The target was mouse group IIF secretory phospholipase A2 (isoform X1), a phospholipid-cleaving enzyme. The site spanned a glycine-rich loop, an adjacent acidic helix, an aromatic patch and a stretch near the N-terminus.

Target sequence: MSLCHLMVTTAHSSLLNLKSMVEAITHRNSILSFVGYGCYCGLGGRGHPMDEVDWCCHAHDCCYEKLFEQGCRPYVDHYDHRIENGTMIVCTELNETECDKQTCECDKSLTLCLKDHPYRNKYRGYFNVYCQGPTPNCSIYDPYPEEVTCGHGLPATPVST

Starting nanobody (VHH) sequence: QVQLVESGGGVVQPGRSLRLSCAASGSTGGILMMGWYRQAPGKQRELVASILIKRGPINYADSVKGRFTISRDNSKNTMYLQMNSLKPEDTAVYYCYAEALEILDGNDLEVYEYWGQGTQVTVSS

Modelled complex:
């Protein structure tokens, strides 16, 4: 490793914001509990989601991909939030850019989704090799036009929950 | 930590092609995204193309859409930028860029930005 090649800037990342939000709301250590949960929580991303928590993470992945396609940097951009009464997440008006506002909303939606569904220890530390089947397309979260005839599937909502 | 090394720069005539490579080494398992930035003399550094590692969504600057293609080879931890139909306006130093997650001691995490040293691309007639 060449010492002269370190053009590193430390970002105070939105992932630290997400960690703080998740821990405040779920009362779980976010790294030990969720990094590596199922097929989509953490760095992995393939196959059919294992349970509701895994679906929350898949939706969050899609939320971030939409931000990325808009030119946002959801892993490094900082946003401002607060927790009221230990339960309400407020993405504050201090978020001046659309990227910061939307990143906060992606994280808020994930956090509320994680709180509302059972945690299953059997999916903690789940090996990616067991993630099989088709990867759901992010388009399942797109809004439905009013005239769309919908078969079975997830309701299309904007990238919140 | 991650080290990024670019290669493939050079001097070419307008309308020709170059392919840049960026080899990532070190603790690459935490890389979340990679991309290319460029900086022309007297201008600010600008995004050229980026790719999200998880499933590979790609973002291109409008000025390069249809001419440049980003790709990567996960088995070699290498990202590529194919630059076709080069114009004098593409003259710049091209930098490899990555955002990588590091889980710190205890329960902390950080995302770090990493930059290569840059490779010069000169398009001149």
């Amino acid at each position: 490793m060449s010492l002269c090649h370190l053009m590193v800037t430390t970002a105070h990342s939105s992932l630290l914001n997400l960690k703080s939000m998740v821990e405040a709301i779920t009362h779980r250590n976010s790294i030990l509990s969720f990094v590596g949960y199922g097929c989509y929580c953490g760095l992995g991303g393939r196959g059919h989601p294992m349970d509701e928590v895994d679906w929350c993470c898949h939706a969050h992945d899609c939320c971030y991909e939409k931000l990325f396609e808009q030119g946002c940097r959801p892993y490094v951009d900082h946003y401002d939030h607060r927790i009221e009464n230990g339960t309400m997440i407020v993405c504050t008006e201090l978020n001046e850019t659309e990227c910061d506002k939307q990143t906060c909303e992606c994280d808020k939606s994930l956090t509320l989704c994680l709180k509302d569904h059972p945690y299953r220890n059997k999916y903690r530390g789940y090996f990616n090799v067991y993630c099989q089947g088709p990867t759901p397309n992010c388009s399942i979260y797109d809004p439905y036009p009013e005239e769309v005839t919908c078969g079975h599937g997830l309701p299309a909502t904007p990238v919140s929950t | 930590q991650v080290q990024l090394v670019e290669s493939g720069g050079g001097v070419v005539q307008p309308g020709r092609s170059l392919r840049l490579s960026c080899a990532a080494s070190g603790s690459t398992g935490g890389i979340l995204m990679m991309g290319w930035y460029r900086q022309a003399p007297g201008k600010q550094r600008e995004l050229v193309a980026s790719i999200l590692i998880k499933r590979g969504p790609i973002n291109y600057a409008d000025s390069v859409k249809g001419r440049f293609t980003i790709s990567r080879d996960n088995s070699k931890n290498t990202m590529y930028l194919q630059m076709n139909s080069l114009k004098p306006e593409d003259t710049a130093v091209y930098y490899c860029y990555a955002e990588a997650l590091e889980i710190l001691d205890g329960n902390d995490l950080e995302v770090y930005e990493y930059w290569g040293q840059g490779t010069q691309v000169t398009v001149s007639s």

All structures and outcomes here were predicted by computation, not measured. Residues were numbered sequentially along each chain, not by an antibody scheme.

In the starting design, which was the first running best, K54 in CDR2 hydrogen-bonded to the backbone of target Y40, G42 and G44 and formed a salt bridge with D61. Binder R55 paired with target E65, while binder L32, M33, S50 and L52 covered target F68 and Y75. CDR3 extended across target I31, V76 and the N-terminal stretch.

The first mutant combined R55Y, P57L and L109I, and was expected to leave affinity about unchanged. Binder R55 gave up its salt bridge to target E65 and hydrogen bond to H58, but the tyrosine lay against Y40, G45 and E65 and hydrogen-bonded to D61. Binder L57 reached target F68 and E69, and I109 traded target L15 and K19 for L32. Gains and losses may have cancelled, and the starting design was kept.

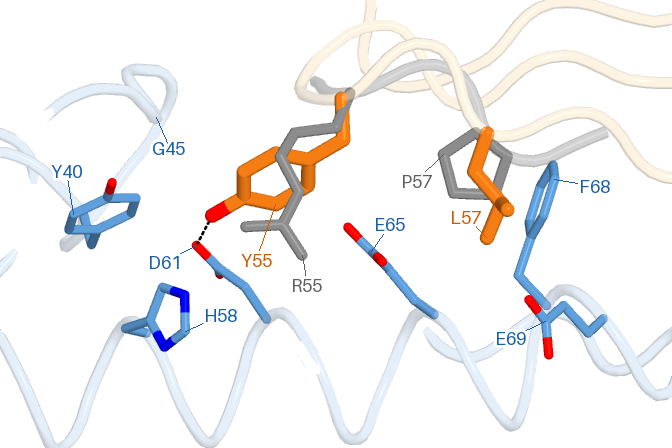
R55Y and P57L are shown near target Y40, D61, E65 and F68, with old side chains gray, new ones orange and target residues blue. Only one of the repeated predictions is pictured each time, with dashes for its possible hydrogen bonds; only those that persist from model to model count as bonds in the text.

Together, I51A, L52Q and E113Y were expected to reduce affinity sharply. The mutant could not be placed reliably, so its contacts were unknown. Binder L52 had rested on target E65, F68 and Y75, and E113 had formed a salt bridge with target R73. A polar glutamine and an uncharged tyrosine may have suited those roles poorly. Binder I51 had only grazed the target.

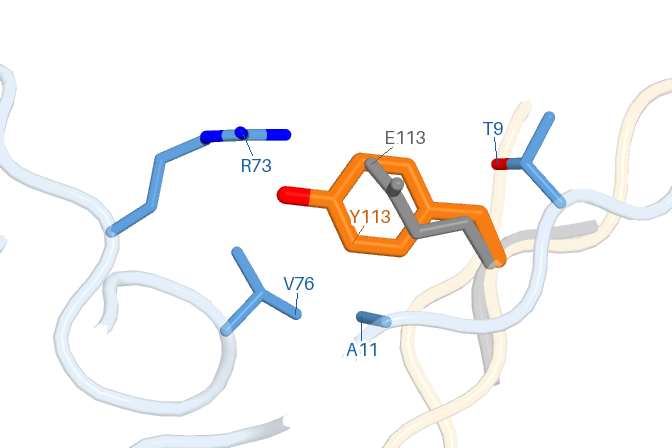
E113Y is overlaid on the earlier design's pose, near target T9, R73 and V76.

The CDR3 edits N107H, D108S and L109H were expected to reduce affinity. Binder position 107 lost its backbone hydrogen bond to target K19, and H109 kept target K19 and I31 but lost L15. Binder M33 also slipped off target F68. Histidine was plausibly a poorer partner than leucine for the aliphatic surface around position 109.

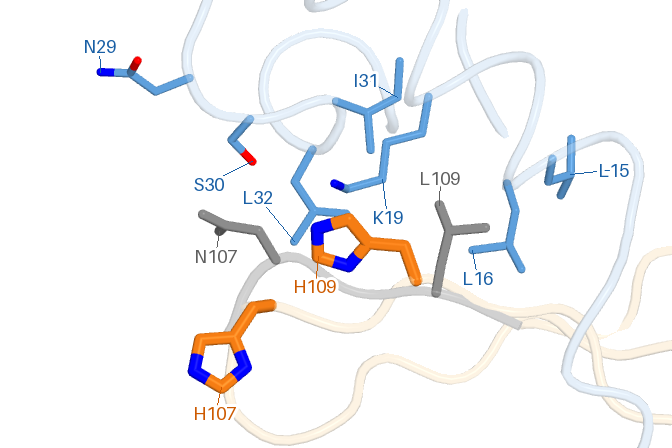
L109H and N107H are shown with target L15, K19 and I31.

For M33G, P57A and L109S, the expectation was reduced affinity. Binder G33 had no side chain to reach target F68, and S109 only brushed target L16 and I31. Binder A57 still met target E65 and added E69. A new salt bridge from binder D108 to target K19 apparently did not repay the lost hydrophobic contact.

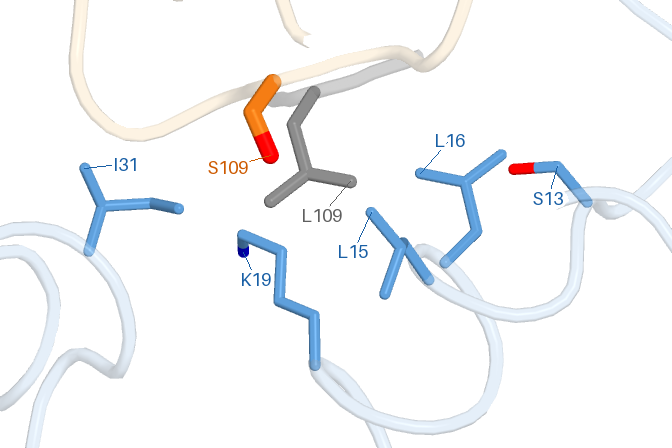
L109S is shown beside target L15, L16, K19 and I31.

Next came L52M, I58R and G106P, which were expected to enhance affinity. Binder G106 had made no lasting contact, whereas P106 rested against target L32 and formed a backbone hydrogen bond with target N29. Proline restricts the backbone and may have steadied CDR3. Binder M52 kept the leucine's partners, and R58 stayed peripheral. No edit was tested alone, and all three entered the running best.

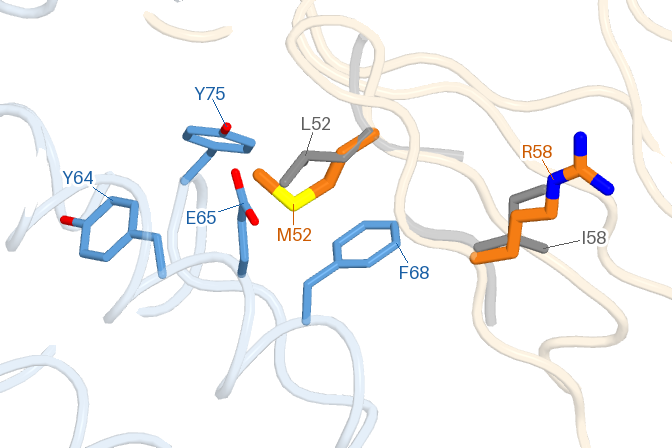
L52M and I58R are shown with target Y64, E65, F68 and Y75.

With S50E, I51V and D108P, a large reduction in affinity was expected. Binder E50 still touched target F68, and P108 settled against target I31. However, binder I103 left that residue, and K54 lost its hydrogen bond to target G44 and its contact with G45. Burying a carboxylate against an aromatic ring may also have been costly.

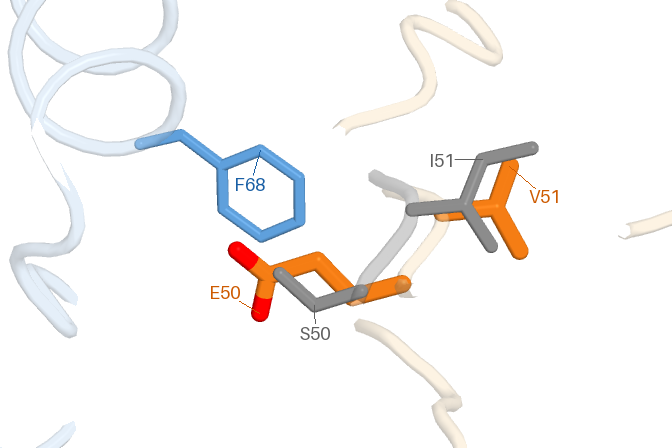
S50E and I51V are shown beside target F68.

A mutant carrying L32F, I51T, R55E and D108G was expected to reduce affinity greatly. No dependable model of the complex emerged. Binder R55 had paired with target E65, so reversing its charge probably brought repulsion. The cost of enlarging binder L32, previously against target Y75, or of the two peripheral edits could not be separated out.

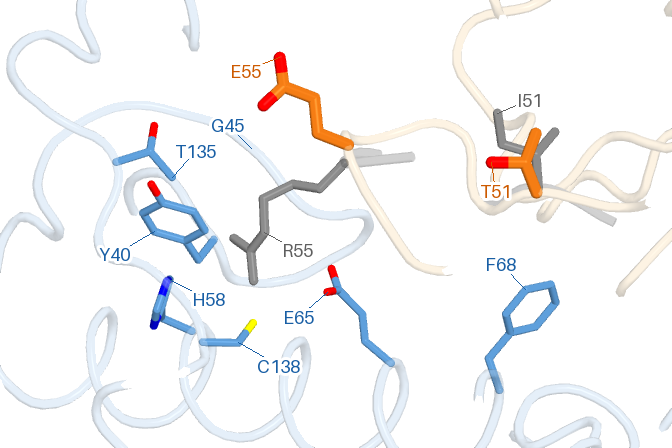
R55E and I51T are shown with target H58, E65 and F68.

L32R, E99D and P106A were jointly expected to reduce affinity by a wide margin. Binder R32 hydrogen-bonded to the backbone of target L43, while K54 lost contact with that residue and its hydrogen bonds to target Y40 and G42. The arginine may have crowded the lysine. The shorter binder D99 scarcely reached target V76, whereas A106 preserved the proline's contacts.

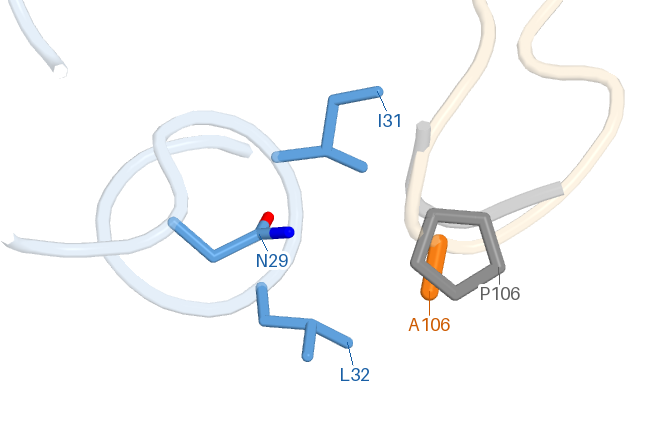
P106A is shown near target N29, I31 and L32.

The combination of N59W, E99R and Y114L was expected to reduce affinity severely. These binder positions had touched target F68, V76 and V8, respectively, but the mutant's placement was too uncertain to show what followed. The bulk of tryptophan or a positive charge near target R73 could have been responsible.

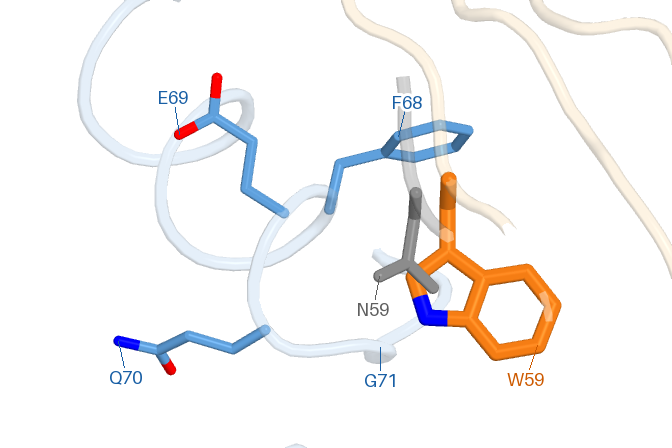
N59W is shown with target F68, E69 and G71.

After G29N, R58K and Y97L, expected affinity was essentially the same. All three binder positions only skimmed the target before and after, near its L43, F68 and R73, respectively. Such marginal contacts seemed to tolerate these changes, and the running best stayed as it was.

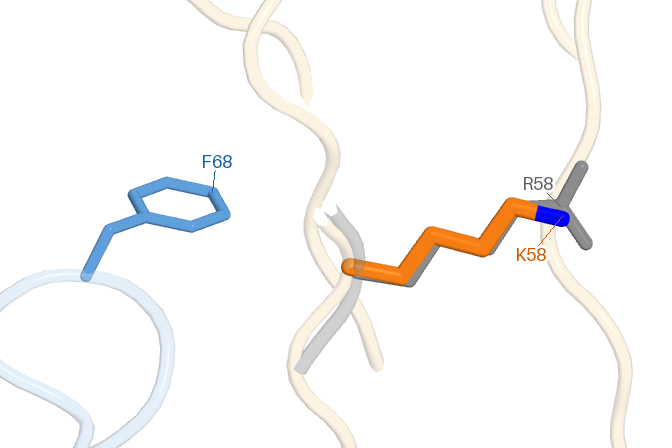
R58K is shown beside target F68.

M33L, G56D, N59L and E110D, made together, were expected to enhance affinity. Binder L33 touched target Y75 as well as F68, and L59 replaced a polar amide against target F68, plausibly a better match for the ring. Binder D110 hydrogen-bonded to the side chain and backbone of target S13, while D56 made no consistent contact. The credit could not be divided, and all four edits were carried forward.

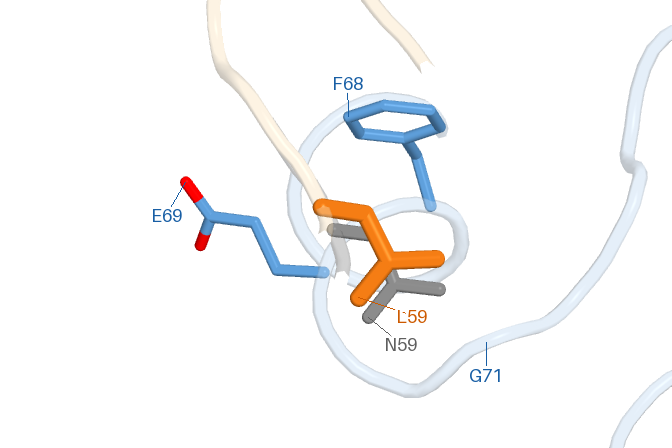
N59L is shown with target F68, E69 and G71.

The next mutant bore I51L, E99D and I103V, and was expected to reduce affinity substantially. The shorter binder V103 no longer reached target I31, and Y97 lost a hydrogen bond to target R73. Yet binder D99 kept the glutamate's salt bridge to target R73 and contact with V76, and L51 remained marginal. The contacts only partly explained so large a drop.

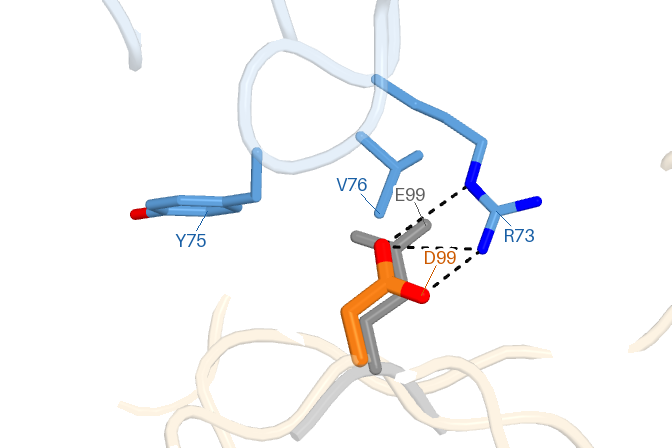
E99D is shown near target R73, Y75 and V76.

From L32V, R55D and L59I, a steep reduction in affinity was expected. Binder D55 put a negative charge beside target E65, where arginine had formed a salt bridge. Since neutral tyrosine had been tolerated there, repulsion seemed a likelier cause than the missing bridge alone. Binder V32 also lost target L43, and binder K54 lost its hydrogen bond to target Y40.

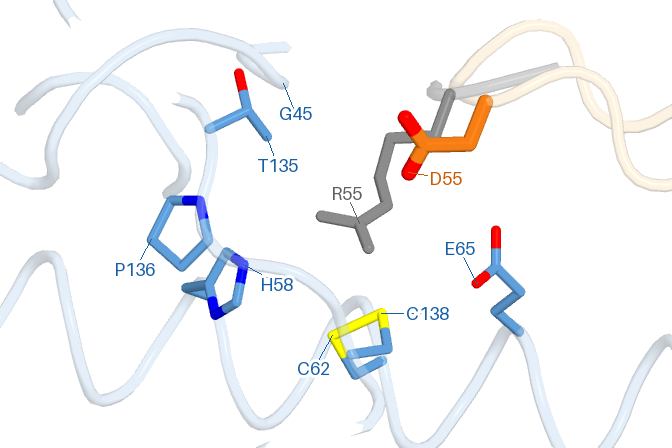
R55D is shown with target H58, C62 and E65.

Combining P57A, E99K and I103V was expected to reduce affinity markedly. No trustworthy binding arrangement was found. Binder E99 had paired with target R73, which lysine would tend to repel, and V103 may again have fallen short of target I31. The effect of trimming binder P57, previously against target E65 and F68, was unclear.

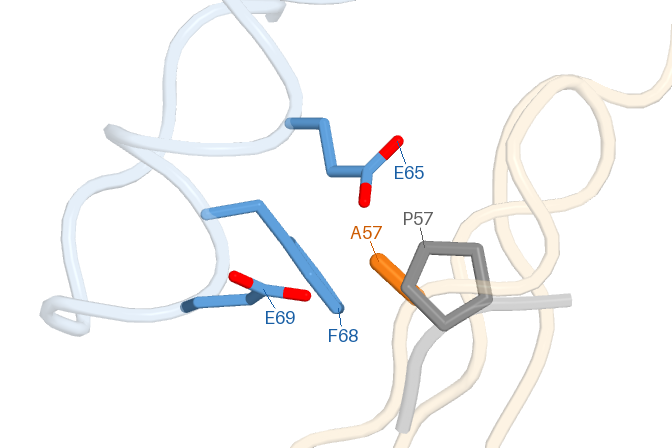
P57A is shown beside target E65, F68 and E69.

M34T, P57A and E99F were expected to enhance affinity. Binder F99 gave up the salt bridge to target R73 but lay against T10, Y75 and V76, suggesting that filling this largely nonpolar space was worth more than the charge pair. Binder A57 kept the proline's contacts, and T34 stayed off the interface. P57A had also appeared in two poorer mutants, making E99F a plausible but unproven contributor. All three edits were kept.

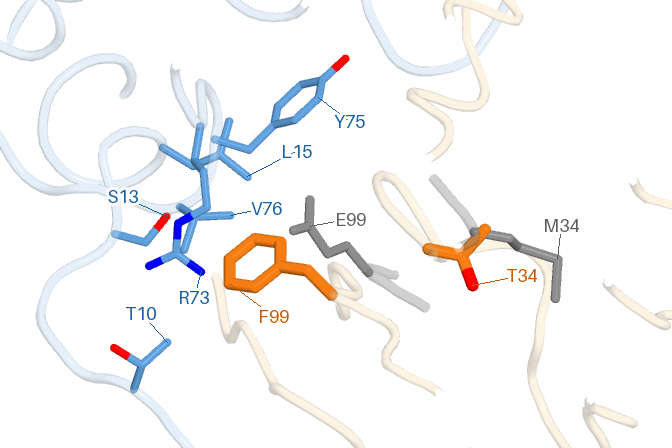
E99F and M34T are shown with target T10, R73, Y75 and V76.

That mutant was the overall best, with far higher predicted affinity than the start and a confidently modelled interface. It carried M33L, M34T, L52M, G56D, P57A, I58R, N59L, E99F, G106P and E110D.

Final sequence: QVQLVESGGGVVQPGRSLRLSCAASGSTGGILLTGWYRQAPGKQRELVASIMIKRDARLYADSVKGRFTISRDNSKNTMYLQMNSLKPEDTAVYYCYAFALEILDPNDLDVYEYWGQGTQVTVSS

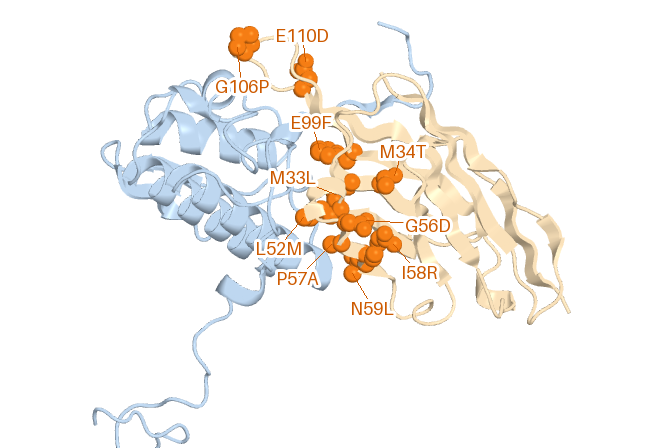
The final complex is shown with the target pale blue, the binder pale orange and side chains that differ from the start as orange spheres.

Overall, the predictions favored a positively charged CDR2 tip flanked by nonpolar side chains. Binder K54, never edited, held the backbone of the target's glycine-rich loop and paired with D61, while binder R55 paired with target E65. Around target F68 and Y75, the favored design placed leucine at binder positions 32, 33 and 59, methionine at 52, a small serine at 50 and phenylalanine at 99. Further along CDR3, it used isoleucine at 103 against target I31, proline at 106 by target N29 and L32, and a large aliphatic residue at 109. The backbone of binder E113 hydrogen-bonded to the target's N-terminal strand.

The predictions disfavored mutants with acidic residues at binder positions 50 or 55, aspartate or basic residues at 99, polar residues at 52 or 109, glycine at 33 or valine at 103. Every mutant that replaced binder L32 or I51 also fared much worse, although I51 hardly touched the target and may instead have supported CDR2. Because edits always came in groups, these preferences remained inferences.